# A minibinder for a KIB1-4 beta-propeller protein

Our target was a KIB1-4 beta-propeller domain-containing protein from Solanum.

Target sequence: MVVAEVACPVPLLMLAEKPGKEESREFFDLIKGVTYTMNFPELVGKRCLGVGIPGWIFTADLKGNMNLFHLNSRCLIELPHMNTLENFDYDYHIEFEYYVEKALLSFDPHTNDGYILMINQGVPRSLAYWKPGNTGFITGLF

Starting minibinder: MSEDDEIEIEDVLLADPNDPPKFVSSGGGLRARLRKDDPNPDKPIRIVWKDNDGKEHEIIITPKELFERLLKRKS

Predicted structure:
């Protein structure tokens, strides 16, 4: 067991919050068929997306509040409210926690304070970004 | 709502295999709402990820198979 000992990351399926068990989240290992249940009161009422940086996720709630959250360290970074997005429309009927379809970080916030968050809005589709220190998102094509 | 046997996957996340659930990266990005009566129960889903050496790995699974496995996670 020499070359095959190189650590292969294991894909876990992050399941949505369950009614009645809102403070926990299940992570299912599809390969081994095992489930990890973890306590995350920080994620109550929130939709979660991976952001391409180890341990970090993007979260959005029903009121349009958005955050970055680190699953290992539990570090929380507040983002500008969803209403700072150029095309945001409270009357456009989509659940706020699903308004952002994808999110990507440029760098790990733990090690680089110059990171950029890029997001893809669902309807209407557009790209936006945010940098630490900005009070809102900047909409544009990349 | 609670009785509809719907299971929602928010994303796929990569974890250290020697220390789960220590998360090390975001995976291939999977969002799905799985139901017993899925309209495309046999249309495969491809879950793709890269290991630390950049080697690509994949799992191919149908919505029906994935839903059944997720239901069994609790028995």
């Amino acid at each position: 067991m020499v070359v095959a000992e190189v650590a292969c990351p294991v894909p876990l399926l992050m399941l949505a919050e369950k009614p009645g068990k809102e403070e926990s989240r299940e992570f299912f290992d599809l390969i081994k068929g095992v489930t990890y249940t973890m306590n995350f009161p920080e994620l109550v009422g929130k939709r979660c997306l991976g952001v391409g940086i180890p341990g970090w996720i993007f979260t959005a709630d029903l009121k349009g509040n958005m955050n970055l959250f680190h699953l290992n360290s539990r570090c929380l970074i507040e983002l500008p409210h969803m209403n700072t997005l150029e095309n945001f429309d409270y009357d456009y009927h989509i659940e706020f926690e699903y308004y952002v379809e994808k999110a990507l970080l440029s760098f790990d916030p733990h090690t680089n304070d110059g990171y950029i968050l890029m997001i893809n809005q669902g309807v209407p589709r557009s790209l936006a970004y945010w940098k630490p220190g900005n009070t809102g998102f900047i909409t544009g094509l990349f | 709502m609670s009785e509809d046997d719907e299971i929602e996957i928010e994303d796929v996340l990569l974890a250290d295999p020697n220390d789960p659930p220590k998360f090390v990266s975001s995976g291939g990005g999977l969002r799905a709402r799985l139901r017993k009566d899925d309209p495309n129960p046999d249309k495969p889903i491809r879950i793709v990820w890269k290991d630390n050496d950049g080697k690509e790995h994949e799992i191919i699974i149908t919505p029906k198979e994935l839903f059944e496995r997720l239901l069994k996670r609790k028995s």

Every structure and binding outcome here was computed, and none was measured.

## The first strand and the helix

Our model suggested that I9->R hindered recognition of the target. In the binder's first strand, I9 had rested against target L13, whereas arginine only grazed target L13 and M14. A charged side chain was probably a poor match for that greasy surface, and the starting design remained the reference.

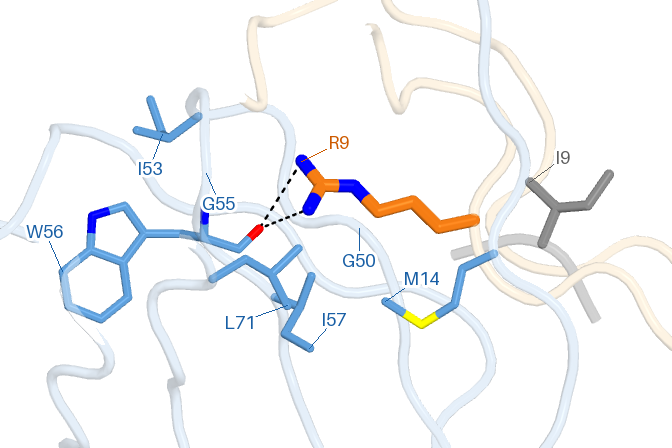
I9->R near target M14, I57 and L71, with the old binder laid onto the new pose, the old side chain gray, the new one orange and target residues blue. Here and below, any dashes link polar atoms that lie close in one sampled model; the text counts only contacts that most of the models share.

For R69->K, in the binder's helix, the predicted verdict was neutral. Arginine had leaned on target L30 and hydrogen-bonded to its backbone. Lysine gave up the bond but touched both target F28 and L30, perhaps an even trade. We kept arginine.

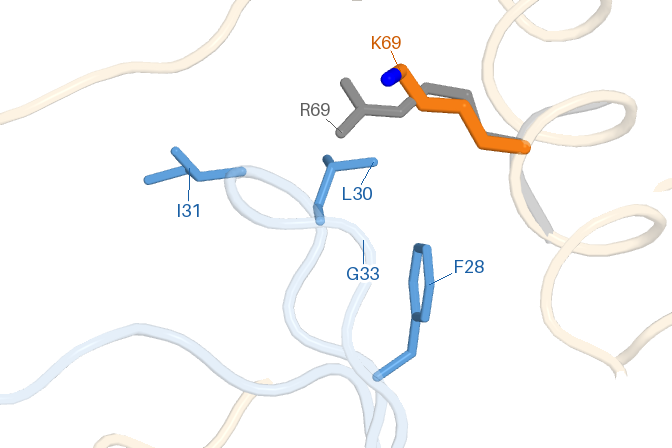
R69->K beside target F28 and L30.

R69->Y left the binder about as potent as the reference in the prediction. Tyrosine lay against target F28, L30 and G33 and hydrogen-bonded to the backbones of the last two, while binder L66 lost touch with target L30. Position 69 seemed tolerant, and arginine again stayed.

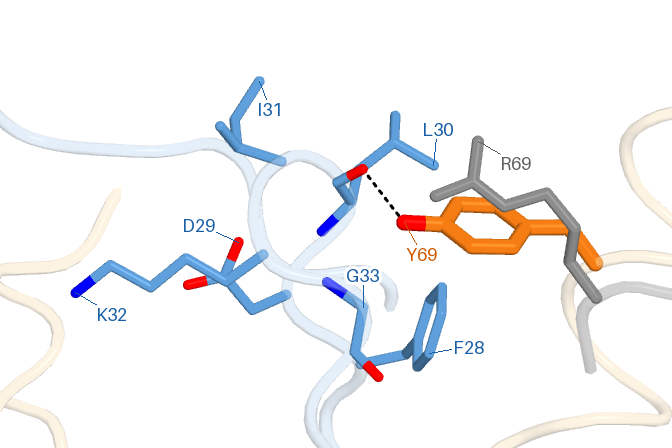
R69->Y among target F28, L30 and G33.

The model indicated that L70->K, also in the helix, had little effect on recognition. Leucine had covered target L15 and F28. Lysine still reached F28 and exchanged L15 for a salt bridge with target E26, which may have offset the lost hydrophobic contact. The reference was unchanged.

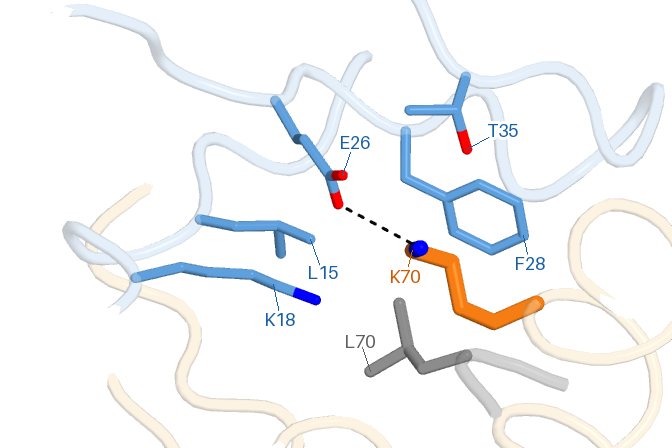
L70->K with target L15, E26 and F28.

## Along the paired strand

When we came to E10->Q, the computed verdict was favorable, and this variant became the reference. Binder E10 had formed salt bridges with target R25 and R47. Glutamine hydrogen-bonded to R25, still lay against R47, and preserved the bonds to the backbones of target M14 and C48.

Why would giving up salt bridges help? One possibility is that a neutral amide costs less to strip of water than a carboxylate, while satisfying much the same partners.

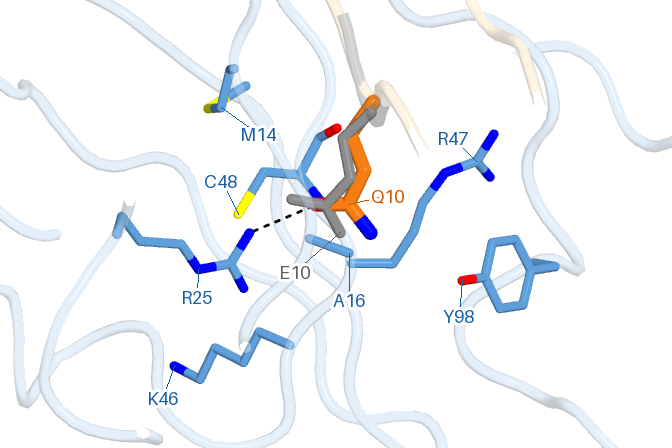
E10->Q near target M14, R25, R47 and C48.

D11->E, its neighbor in the strand, was predicted to make the binder less potent, and we dropped it. Aspartate had hydrogen-bonded to the backbone of target G50. Glutamate maintained the main-chain pairing with target M14 but merely touched G50. The charge was identical, so the extra carbon probably carried the carboxylate past its partner.

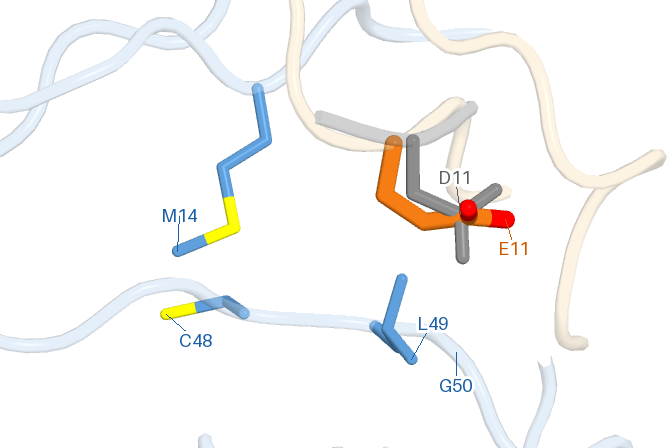
D11->E beside target M14 and G50.

Our model suggested that A15->V severely hindered recognition. Like alanine, valine paired with the backbone of target V10 and touched target L12, so its own contacts did not explain the loss. However, binder P17 and P21 both lost their hold on target Y36, and P21 also left target L12. The added bulk may have displaced the binder's following loop, so alanine stayed.

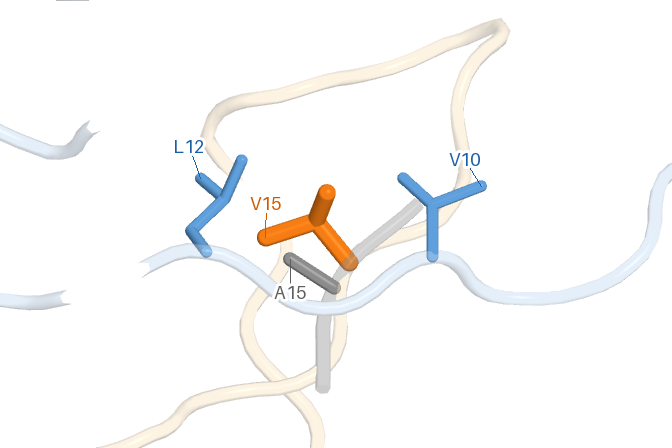
A15->V next to target V10 and L12.

For the binder mutation L13->F, the predicted verdict was favorable. Leucine had paired with the backbone of target L12 and rested on target M14. Phenylalanine did both and extended to target I57 and L71, apparently filling a hydrophobic hollow more completely. Binder S25 also gained a main-chain hydrogen bond with target G55. The reference now carried E10->Q+L13->F.

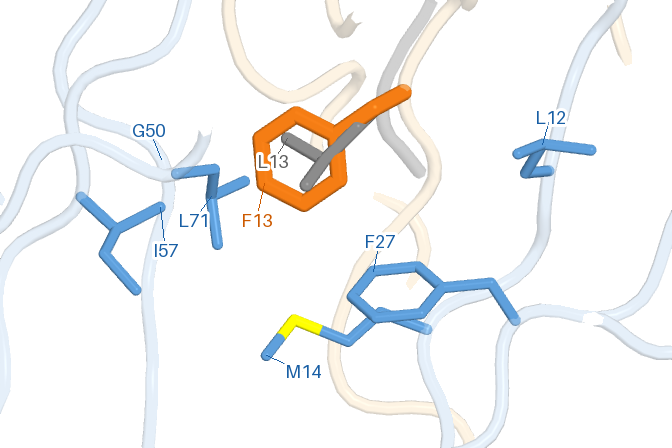
L13->F among target M14, I57 and L71.

## The strand and its adjoining loop

F23->N, in the loop after the first strand, was expected to leave the binder far less potent. Phenylalanine had nestled among target F27, M38, L71 and N72, with its backbone hydrogen-bonded to N72. Asparagine only brushed N72, and binder F13 lost target L71 as well. A small polar group presumably could not replace the ring in this largely hydrophobic cluster, so we kept F23.

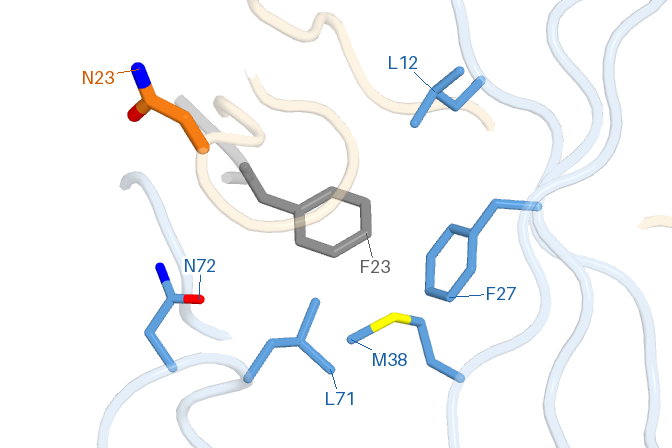
F23->N with target F27, M38, L71 and N72.

Back in the strand, the model indicated that F13->I weakened recognition. Isoleucine retained the backbone pairing and the contact with target M14 but fell short of target I57 and L71, and the bond from binder S25 to target G55 vanished. Phenylalanine stayed. Since leucine had also missed I57 and L71, reach seemed to matter here as well as hydrophobicity.

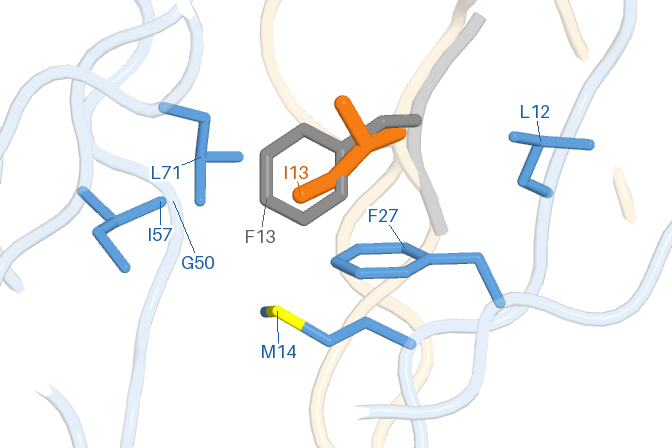
F13->I near target M14, I57 and L71.

Looking at D11->F, we found the computed verdict strongly unfavorable. The ring sat against target G50 but could not make aspartate's hydrogen bond to it. In the binder's loop, S25 lost target G55, and S26 lost target G52 and I53. Both replacements at position 11 had thus forfeited the same bond, and the bulkier one may also have crowded the loop. We retained aspartate.

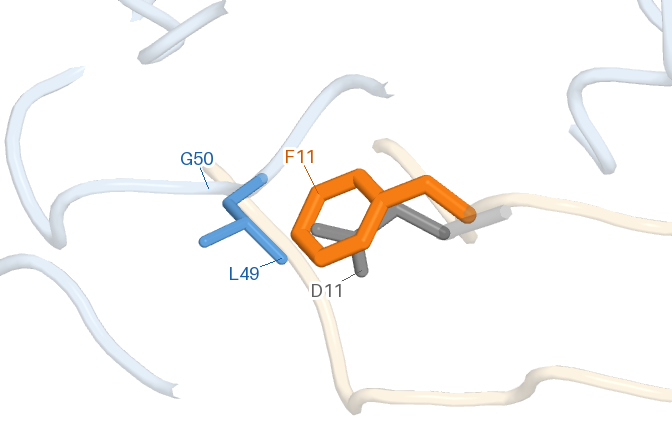
D11->F beside target L49 and G50.

A15->R made the binder much less potent in the prediction and was discarded. Arginine preserved alanine's contacts, reached target Y36 and formed a salt bridge with target D29, though it also approached the like-charged target K32. As with valine, binder P21 came away from target L12 and Y36. That shared loss suggested that position 15 had to stay small for the loop to settle.

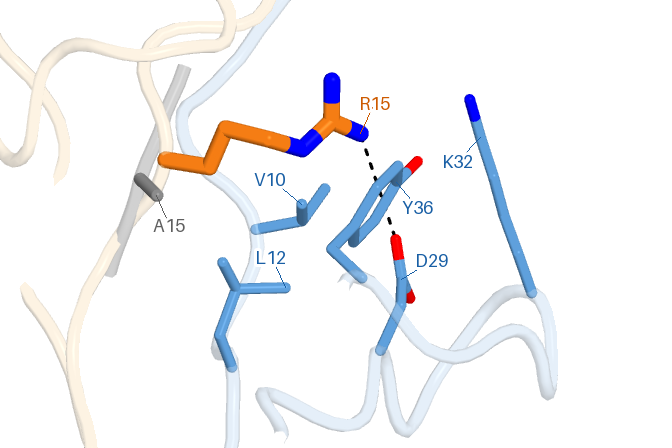
A15->R among target L12, D29, K32 and Y36.

Our model suggested that P21->V, within that loop, greatly impaired recognition. Proline had fitted against target L12, Y36 and M38. Valine lost all of these and made only a backbone hydrogen bond to target N72, while binder F23, V24 and S25 each shed a contact. Proline, which we kept, probably supplied both a hydrophobic surface and a bend that placed its neighbors.

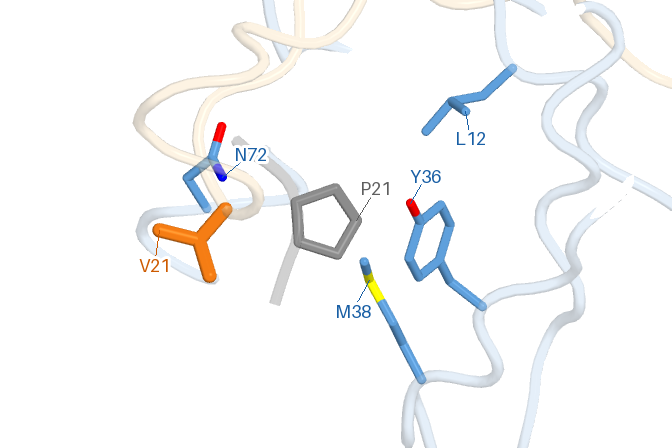
P21->V with target L12, Y36, M38 and N72.

For L30->E, farther along the binder's loop, the predicted verdict was unfavorable. Leucine had only skimmed target L13, and glutamate found no lasting partner on the target. The contacts offered little explanation, although a charge here might have disturbed the binder's own packing. The reference stood.

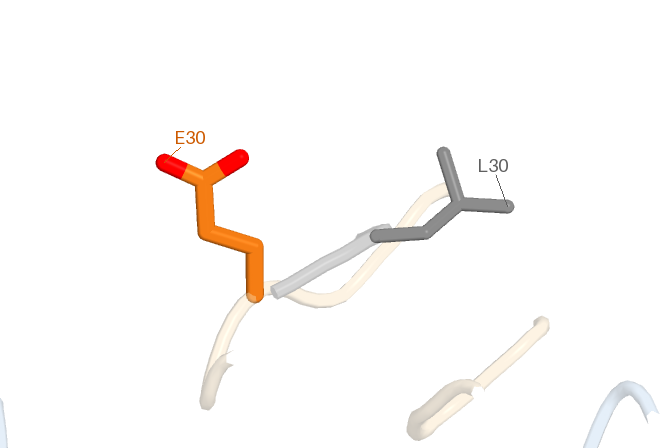
L30->E with the old binder laid onto the new pose and no target residue close enough to draw.

S25->V was expected to render the binder far less potent. Serine had made the main-chain hydrogen bond with target G55. Valine lost it and hardly reached target P54, while binder S26 slipped off target I53. A branched side chain may have prevented the two loops from approaching closely, so serine remained.

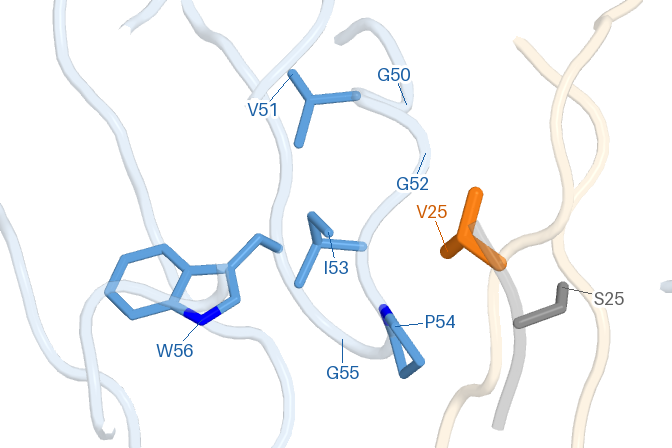
S25->V beside target I53, P54 and G55.

## Around the third strand

The model suggested that P44->L enhanced recognition, and it joined the reference. Neither proline nor leucine, in the loop before the binder's third strand, made a steady contact with the target. Elsewhere, binder I47 gained target P11, and binder L66 gained target L13 and L30. Any benefit was probably indirect, perhaps because releasing proline's constraint let the strand and helix sit closer to the target.

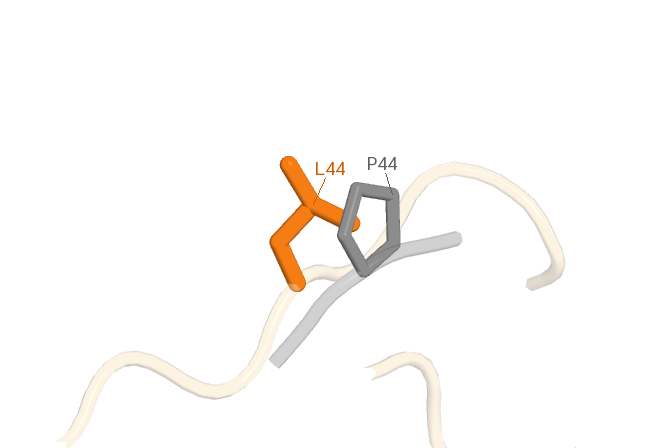
P44->L, with no target residue near enough to be shown.

For D51->M, in the third strand itself, the computed verdict was unfavorable. Aspartate had lightly touched target C8 and P9. Methionine pressed more firmly on P9, but binder L14 lost that same residue, binder P17 lost target C8, and binder I47 lost target P11. The longer side chain may have disrupted more than it added, and we kept aspartate.

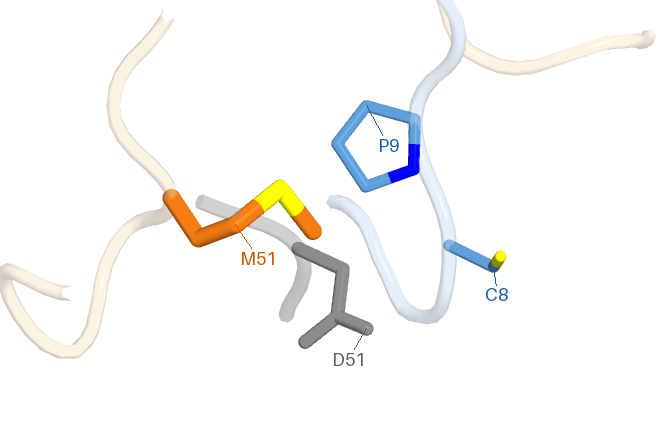
D51->M next to target C8 and P9.

## What the target wants

The best design carried E10->Q+L13->F+P44->L. It was predicted to bind far better than the starting design, and its interface was modelled with confidence.

Final minibinder: MSEDDEIEIQDVFLADPNDPPKFVSSGGGLRARLRKDDPNPDKLIRIVWKDNDGKEHEIIITPKELFERLLKRKS

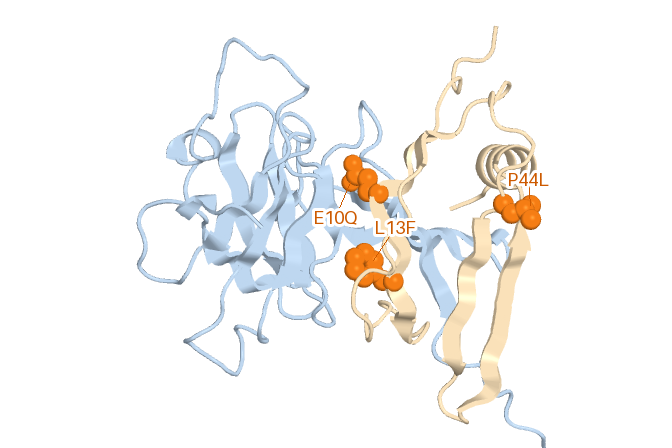
The whole final complex, with the target pale blue, the binder pale orange and the side chains that differ from the start as orange spheres.

The predictions favored a binder whose residues 8 to 15 paired, backbone to backbone, with the target's stretch from V10 to A16. Along that binder strand, they preferred hydrophobic isoleucine at 9, neutral glutamine at 10 facing target R25 and R47, and short aspartate at 11 to bond with target G50. They also favored an aromatic ring at 13 to reach target I57 and L71, and a small alanine at 15.

In the binder's adjoining loop, the model favored P21 against target L12, Y36 and M38, F23 in the cluster around target F27 and L71, and a compact serine at 25 beside target G55. The helix, lying over target L15, F28 and L30, tolerated the changes tried at 69 and 70. Away from direct contact, leucine was preferred to proline at 44.

The predictions argued against extra bulk at binder positions 11, 15, 25 and 51, and against charged or polar replacements for the hydrophobic residues at 9, 23 and 30. Above all, they disfavored mutations that unseated the loop after the paired strand, even when the new side chain gained contacts of its own.